Student: The target is the SRCR domain of human enteropeptidase.

Target sequence: VRFFNGTTNNNGLVRFRIQSIWHTACAENWTTQISNDVCQLLGLGSGNSSKPIFPTDGGPFVKLNTAPDGHLILTPSQQCLQDSLIRLQCNHKS

Starting binder: QPPPTYTLIPEEPWEEPYVDENGRERWEHVQPFYVVDSNGNRRHYYYRRDLDGELERYRARRQ

Backbone model:
């Protein structure tokens, strides 16, 4: 997992490497808990804010959800709903 | 056929010291996690992030 196109090391588009290919996270079904989980994976505290954005660049993409036990579920996708990606900001910098 | 899905299961993270190209001591956040796919296959990875956020590495570890 990493940020892309951020202004500092604690914000940007969220990307996951799946089978050696970076996938960009879709905005659909994004929750505060997902923001917190991603920021904690990065070592950047909790989620501060997130908002959907409309990119000009294509995929591949990944959809995020939360399992009943609270773990993140990643589903590779060819397209995001309404072509919306997520821009996330974490509370802390490294 | 539905595409595979992946579940991320994080383990306890740690910080590792290293010395950068300028001789300064820096700390790298290391986050281990398992990825379990919808077929039950399990792989272990390390995500690494330094202070400037420009150094990211993934390493597969076989179980």

Tutor: All structures and outcomes here are computed predictions, not measurements.

Student: The first design is Tyr47→Trp, in the binder's fourth strand, where the tyrosine rests against target Val1 and Leu42. What happens?

Tutor: By the model, it is about as likely to bind, so the starting binder remains the baseline. Tryptophan keeps both contacts and adds a hydrogen bond to the target's Val1 backbone. Either aromatic ring seems to serve.

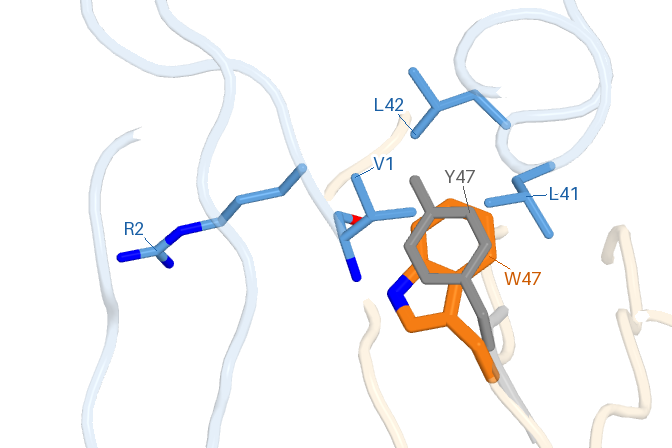
Tyr47→Trp, with the old side chain gray, the new one orange, and target Val1, Arg2, Leu41 and Leu42 blue. In every panel, a dashed line is a polar contact in that particular model; the text counts only contacts that most of the models share.

Student: What about Phe33→Tyr/Arg43→Glu/Leu55→Glu? These sit in the third strand, fourth strand and helix, and none steadily touches the target.

Tutor: This design is more likely to bind, by the model, and becomes the baseline. The binder shifts, its Tyr33 and Glu43 hydrogen-bonding to the backbones of target Val1 and Gln19 respectively, while its Glu55 stays free. Binder Tyr45 also gains contacts with target Arg17 and Ser20. The new polar links probably help, though the mutations' shares are unresolved here.

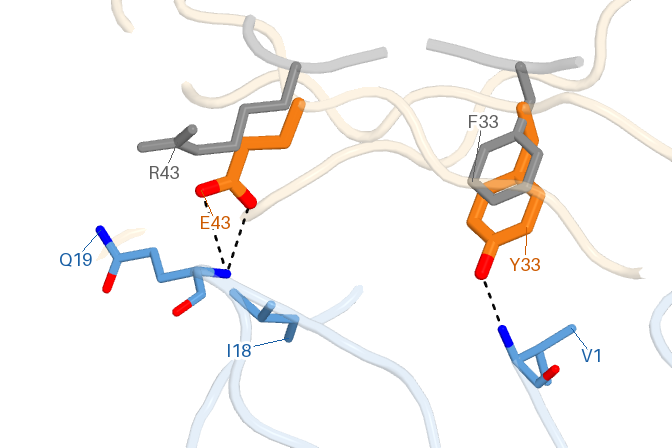
Arg43→Glu and Phe33→Tyr near target Val1, Ile18 and Gln19, with the old binder overlaid on the new pose.

Student: And Arg24→Glu/Glu43→Arg/Glu55→Gly? Of these, only Glu43 has a steady partner, target Gln19.

Tutor: The model finds binding less likely. Binder Arg43 only grazes target Gln19 and Ser20, and the other two positions stay out of contact. Losing the glutamate's hydrogen bond is a plausible cause.

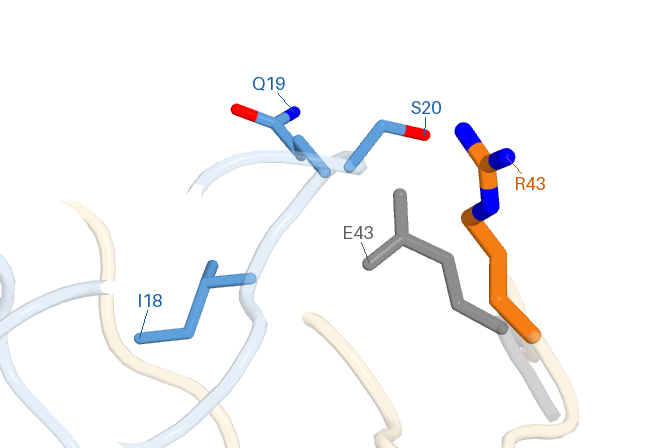
Glu43→Arg beside target Ile18, Gln19 and Ser20.

Student: Binder Gln31, in the third strand, lies against target Leu41. What does Gln31→Gly do?

Tutor: It makes binding far less likely, by the model. The contact disappears and the binder shifts. Glycine has no side chain to cover the leucine, and its flexibility may also loosen the strand.

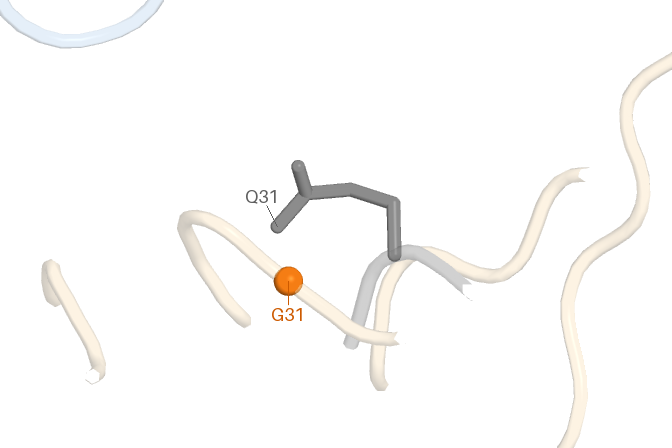
Gln31→Gly, with the old binder overlaid on the new pose and no target residue close enough to draw.

Student: How does Glu43→Arg fare alone, replacing the residue bonded to target Gln19?

Tutor: The design is far less likely to bind, by the model. Arginine merely brushes target Ser20, and binder Tyr6 and Tyr45 lose hydrogen bonds to the same loop. In this baseline, glutamate appears to help hold the binder against that loop.

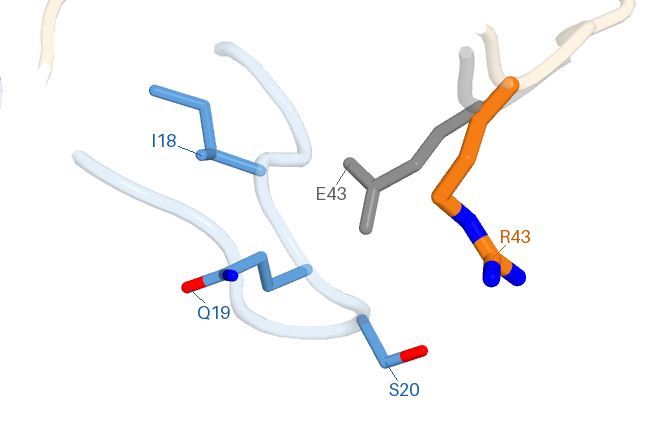
Glu43→Arg with target Ile18, Gln19 and Ser20.

Student: Next is Thr5→Asp/Tyr6→Leu/Tyr33→Met. What do the old residues touch?

Tutor: Binder Thr5 meets target Thr75, and binder Tyr33 bonds to target Val1. In the first strand, binder Tyr6 lies against target Ile18 and Pro76 and hydrogen-bonds to Gln19 and Leu74. With the mutations, modelled binding is less likely. The binder docks differently: its Asp5 forms a salt bridge with target Arg2, its Leu6 moves to target Leu41 and Leu42, and its Met33 meets target Ile18. Removing both tyrosines may release the original arrangement.

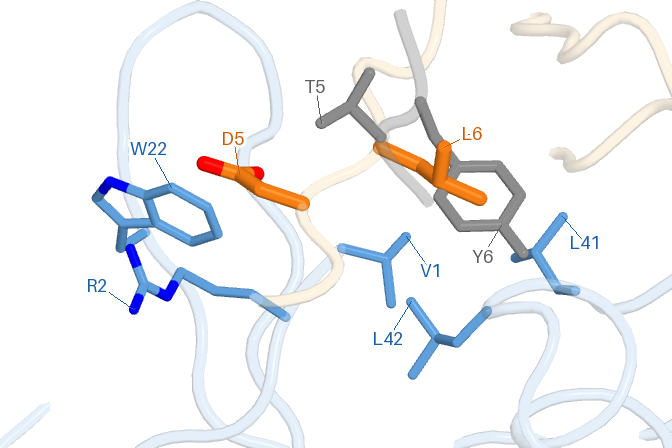
Tyr6→Leu and Thr5→Asp near target Val1, Arg2, Trp22, Leu41 and Leu42, with the old binder overlaid on the new pose.

Student: What of Thr7→Val/Glu43→Ser, whose old residues contact target His71 and Gln19 respectively?

Tutor: It is less likely to bind, by the model. Valine still touches the histidine, but serine finds no steady partner. The binder shifts, and its Tyr45 loses target Arg17 and Ser20. Serine may be too short to replace glutamate, though valine could contribute too.

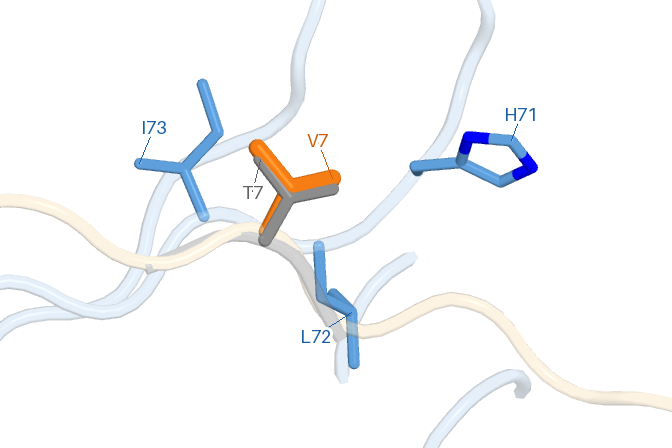
Thr7→Val beside target His71, Leu72 and Ile73.

Student: Then Pro3→Tyr/Tyr6→Ala/Tyr45→Thr? The proline skims target Thr75 and Pro76, the first tyrosine covers target Ile18 and Pro76, and the second meets target Arg17, Gln19 and Ser20.

Tutor: The predicted likelihood of binding falls. In a shifted pose, binder Tyr3 reaches target His23 and Pro76, but alanine keeps only the backbone bond to target Leu74, and threonine hardly reaches target Arg17. One added ring apparently cannot make up for the two removed.

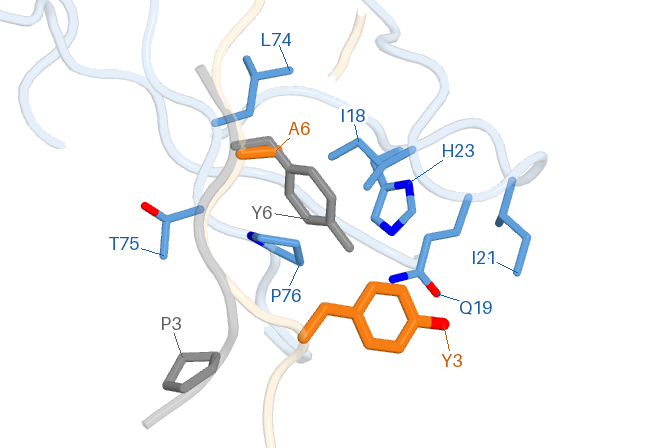
Tyr6→Ala and Pro3→Tyr near target Ile18, His23, Leu74 and Pro76.

Student: Arg24→Glu/Glu25→Pro changes third-strand residues with no steady target contact. Does it matter?

Tutor: Yes, the model rates it less likely to bind. Neither new residue engages the target, yet binder Arg49 loses target Gly43 and Leu44. Direct contacts don't explain this; proline, lacking a backbone amide hydrogen, might disturb the sheet.

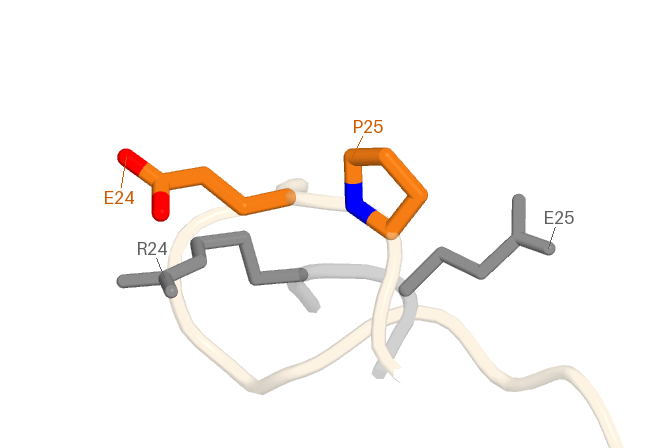
Arg24→Glu/Glu25→Pro, with the old binder overlaid on the new pose and no target residue close enough to draw.

Student: And Tyr33→Val/Glu43→Arg/Arg49→Thr? The first two bond to target Val1 and Gln19, while binder Arg49 bonds to the backbone of target Leu42 and Gly43 and leans on Leu44.

Tutor: Binding is about as likely as before, by the model, so the baseline stays. Valine and arginine make only glancing contact, while threonine bonds to target Leu42. The binder shifts, bringing its His29 against target Leu42 and Gly43. That may compensate, suggesting that the cost of Glu43→Arg depends on its surroundings.

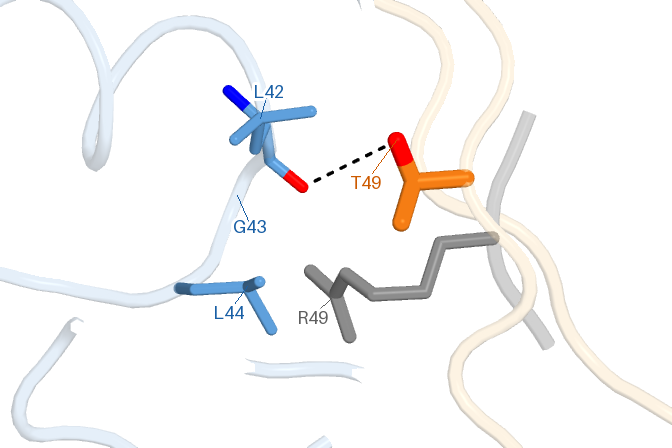
Arg49→Thr beside target Leu42, Gly43 and Leu44.

Student: What about Tyr58→Glu, in the binder's helix, where tyrosine has no lasting target contact?

Tutor: By the model, this is more likely to bind, and it becomes the baseline. Glutamate has no steady partner either, so contacts don't explain the gain. An effect on the helix or overall charge is possible.

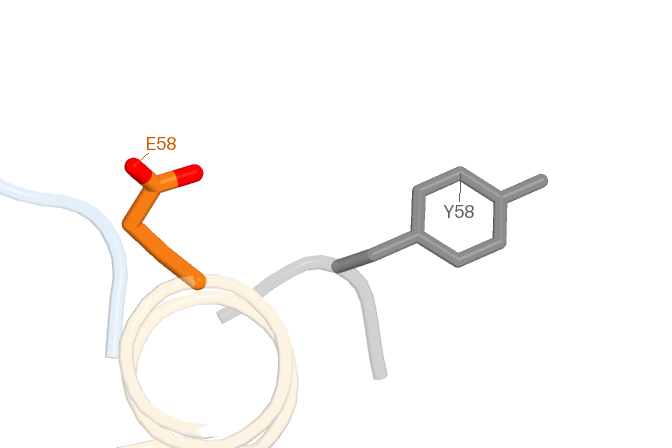
Tyr58→Glu, with the old binder overlaid on the new pose and no target residue close enough to draw.

Student: Next comes His29→Phe/Gly53→Ala. The third-strand histidine grazes target Leu42 and Gly43, and the helix glycine has no steady contact.

Tutor: The model judges binding more likely, and both mutations join the baseline. Phenylalanine settles against those two target residues, while alanine stays off the interface. A nonpolar ring plausibly suits the leucine, and alanine may steady the helix, but their effects aren't separated.

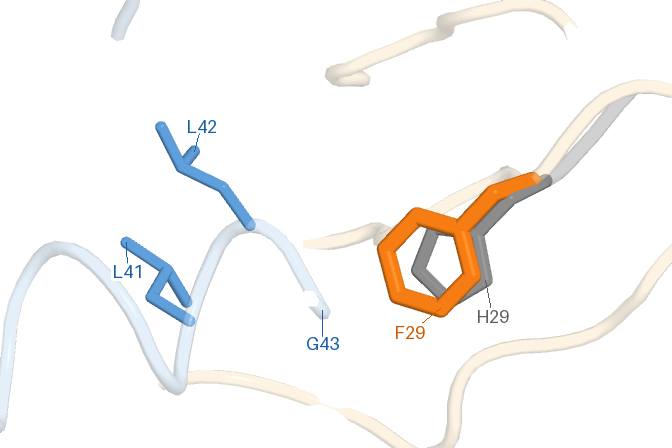
His29→Phe beside target Leu41, Leu42 and Gly43.

Student: How about Phe29→Leu/Gln31→Leu, where the old residues together cover target Leu41, Leu42 and Gly43?

Tutor: Binding becomes far less likely, by the model. Binder Leu29 makes no steady contact, and binder Leu31 sits on target Leu42 and Gly43 instead of Leu41. This patch seems to need a particular shape as well as nonpolar surface.

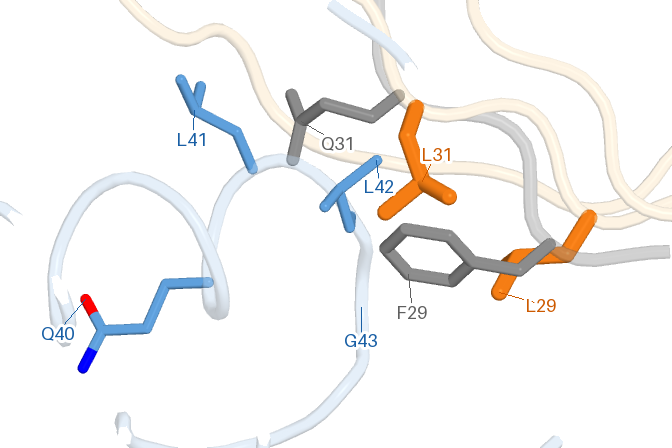
Phe29→Leu/Gln31→Leu near target Gln40, Leu41, Leu42 and Gly43.

Student: And Phe29→Ser alone, replacing the ring over target Leu42 and Gly43?

Tutor: That design is far less likely to bind in the prediction. Serine loses both contacts, and binder Arg49 loses its bonds to the same residues' backbone. The ring probably covers this patch and helps position its neighbours.

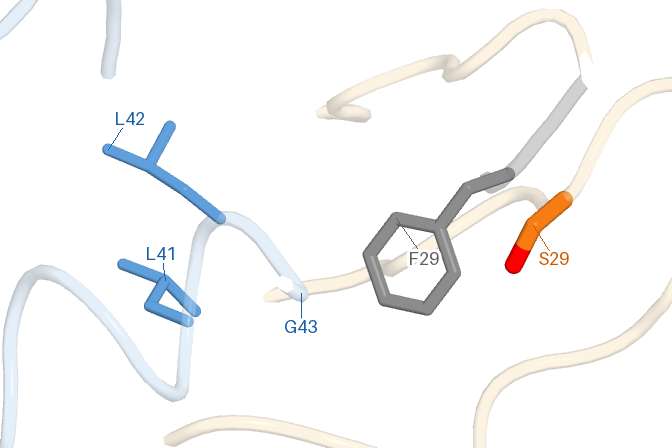
Phe29→Ser near target Leu41, Leu42 and Gly43.

Student: Binder Pro10, in the first strand, touches target Leu41. What follows from Pro10→Val?

Tutor: A large drop in the modelled likelihood of binding. Valine keeps the contact, but binder Leu8 trades target Phe16 and Leu41 for Leu72. Proline's constrained backbone may set how this strand lies on the target.

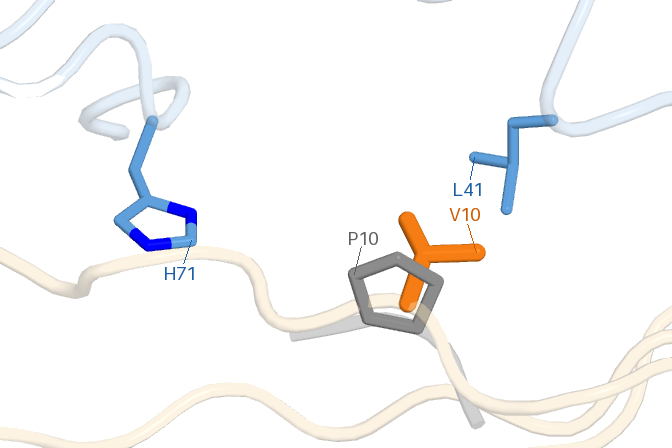
Pro10→Val with target Leu41 and His71.

Student: What about Thr7→Met, where the threonine rests on target His71?

Tutor: It is less likely to bind, by the model. Methionine touches both target His71 and Ile73, but binder Pro10 loses target Leu41, and contacts around target His92 rearrange. The longer side chain may gain locally while disturbing the wider fit.

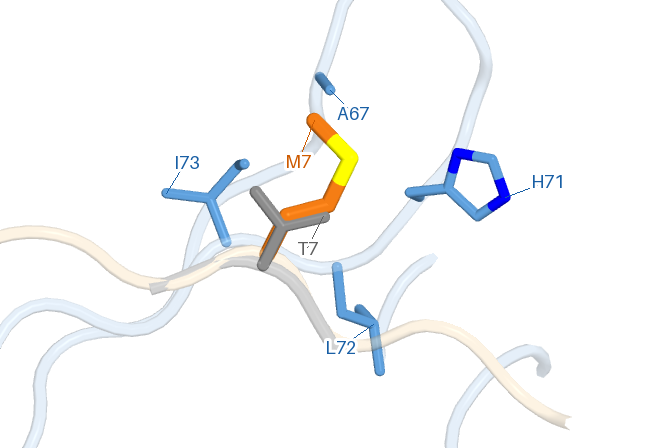
Thr7→Met near target Ala67, His71, Leu72 and Ile73.

Student: And Pro4→His/Tyr45→Gln/Arg49→Met? The proline skims target Leu74 to Pro76, the tyrosine engages target Arg17 and Ser20, and the arginine bonds to target Leu42 and Gly43.

Tutor: The model makes this far less likely to bind. Histidine remains peripheral, and glutamine bonds to target Arg17 instead of Ser20. Methionine touches target Asn9, Gly43 and Leu44 but cannot donate arginine's hydrogen bonds. The fourth-strand changes are the likelier cause, though neither is isolated.

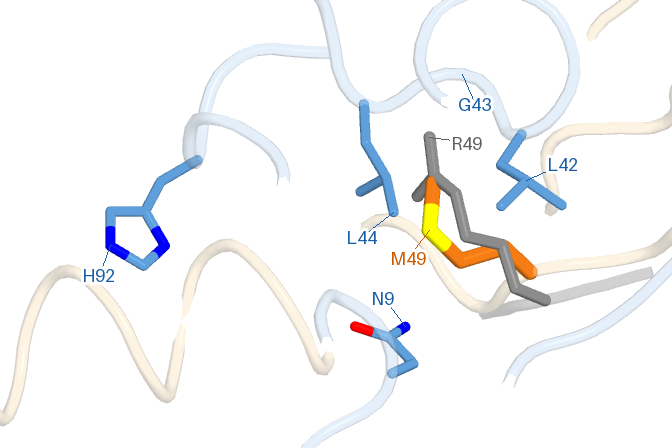
Arg49→Met among target Asn9, Leu42, Gly43, Leu44 and His92.

Student: What happens with Thr7→Trp/Tyr45→Val/Glu55→Lys? The old side chains lie against target His71, Arg17 and His92 respectively.

Tutor: By the model, binding is far less likely. Tryptophan moves to target Ile73, valine keeps target Arg17 without the Ser20 bond, and lysine has no steady partner. Binder Glu43 gains a salt bridge with target Arg17, but added bulk, lost bonding and charge reversal could each outweigh it.

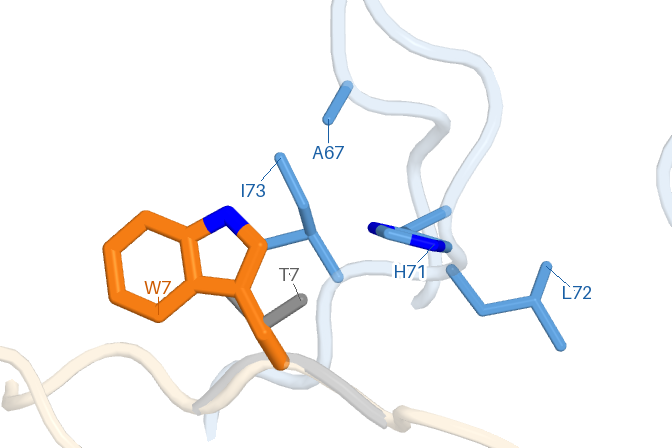
Thr7→Trp near target Ala67, His71, Leu72 and Ile73.

Student: Which design is best overall?

Tutor: The baseline carrying His29→Phe/Phe33→Tyr/Arg43→Glu/Gly53→Ala/Leu55→Glu/Tyr58→Glu. By the model, it is far more likely to bind than the start, and its interface is confidently predicted.

Final binder: QPPPTYTLIPEEPWEEPYVDENGRERWEFVQPYYVVDSNGNREHYYYRRDLDAEEERERARRQ

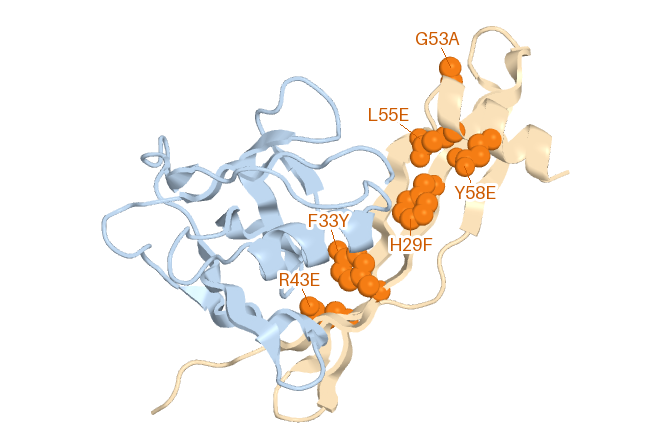
The final complex, with the target pale blue, the binder pale orange and side chains that differ from the start as orange spheres.

Student: So what does this target want from a binder?

Tutor: The predictions favor a first strand that pairs with the backbone of target Leu72 and Leu74. Along it, binder Tyr6 and Leu8 cover nonpolar surface, with a compact threonine at position 7 and proline at 10. Over target Leu41 to Gly43, they favor binder Phe29 and Gln31, with either tyrosine or tryptophan at 47.

Around these, they favor side chains that hydrogen-bond to the target's backbone: binder Tyr33, Glu43, Tyr45 and Arg49, although one combined replacement of three is tolerated. Glutamate at binder position 58 helps without a steady contact.

They disfavor tiny residues at binder positions 29 or 31, leucines at both, valine at 10, methionine at 7, and arginine alone at 43. An extra local contact seems worth little when the rest of the interface loses its fit.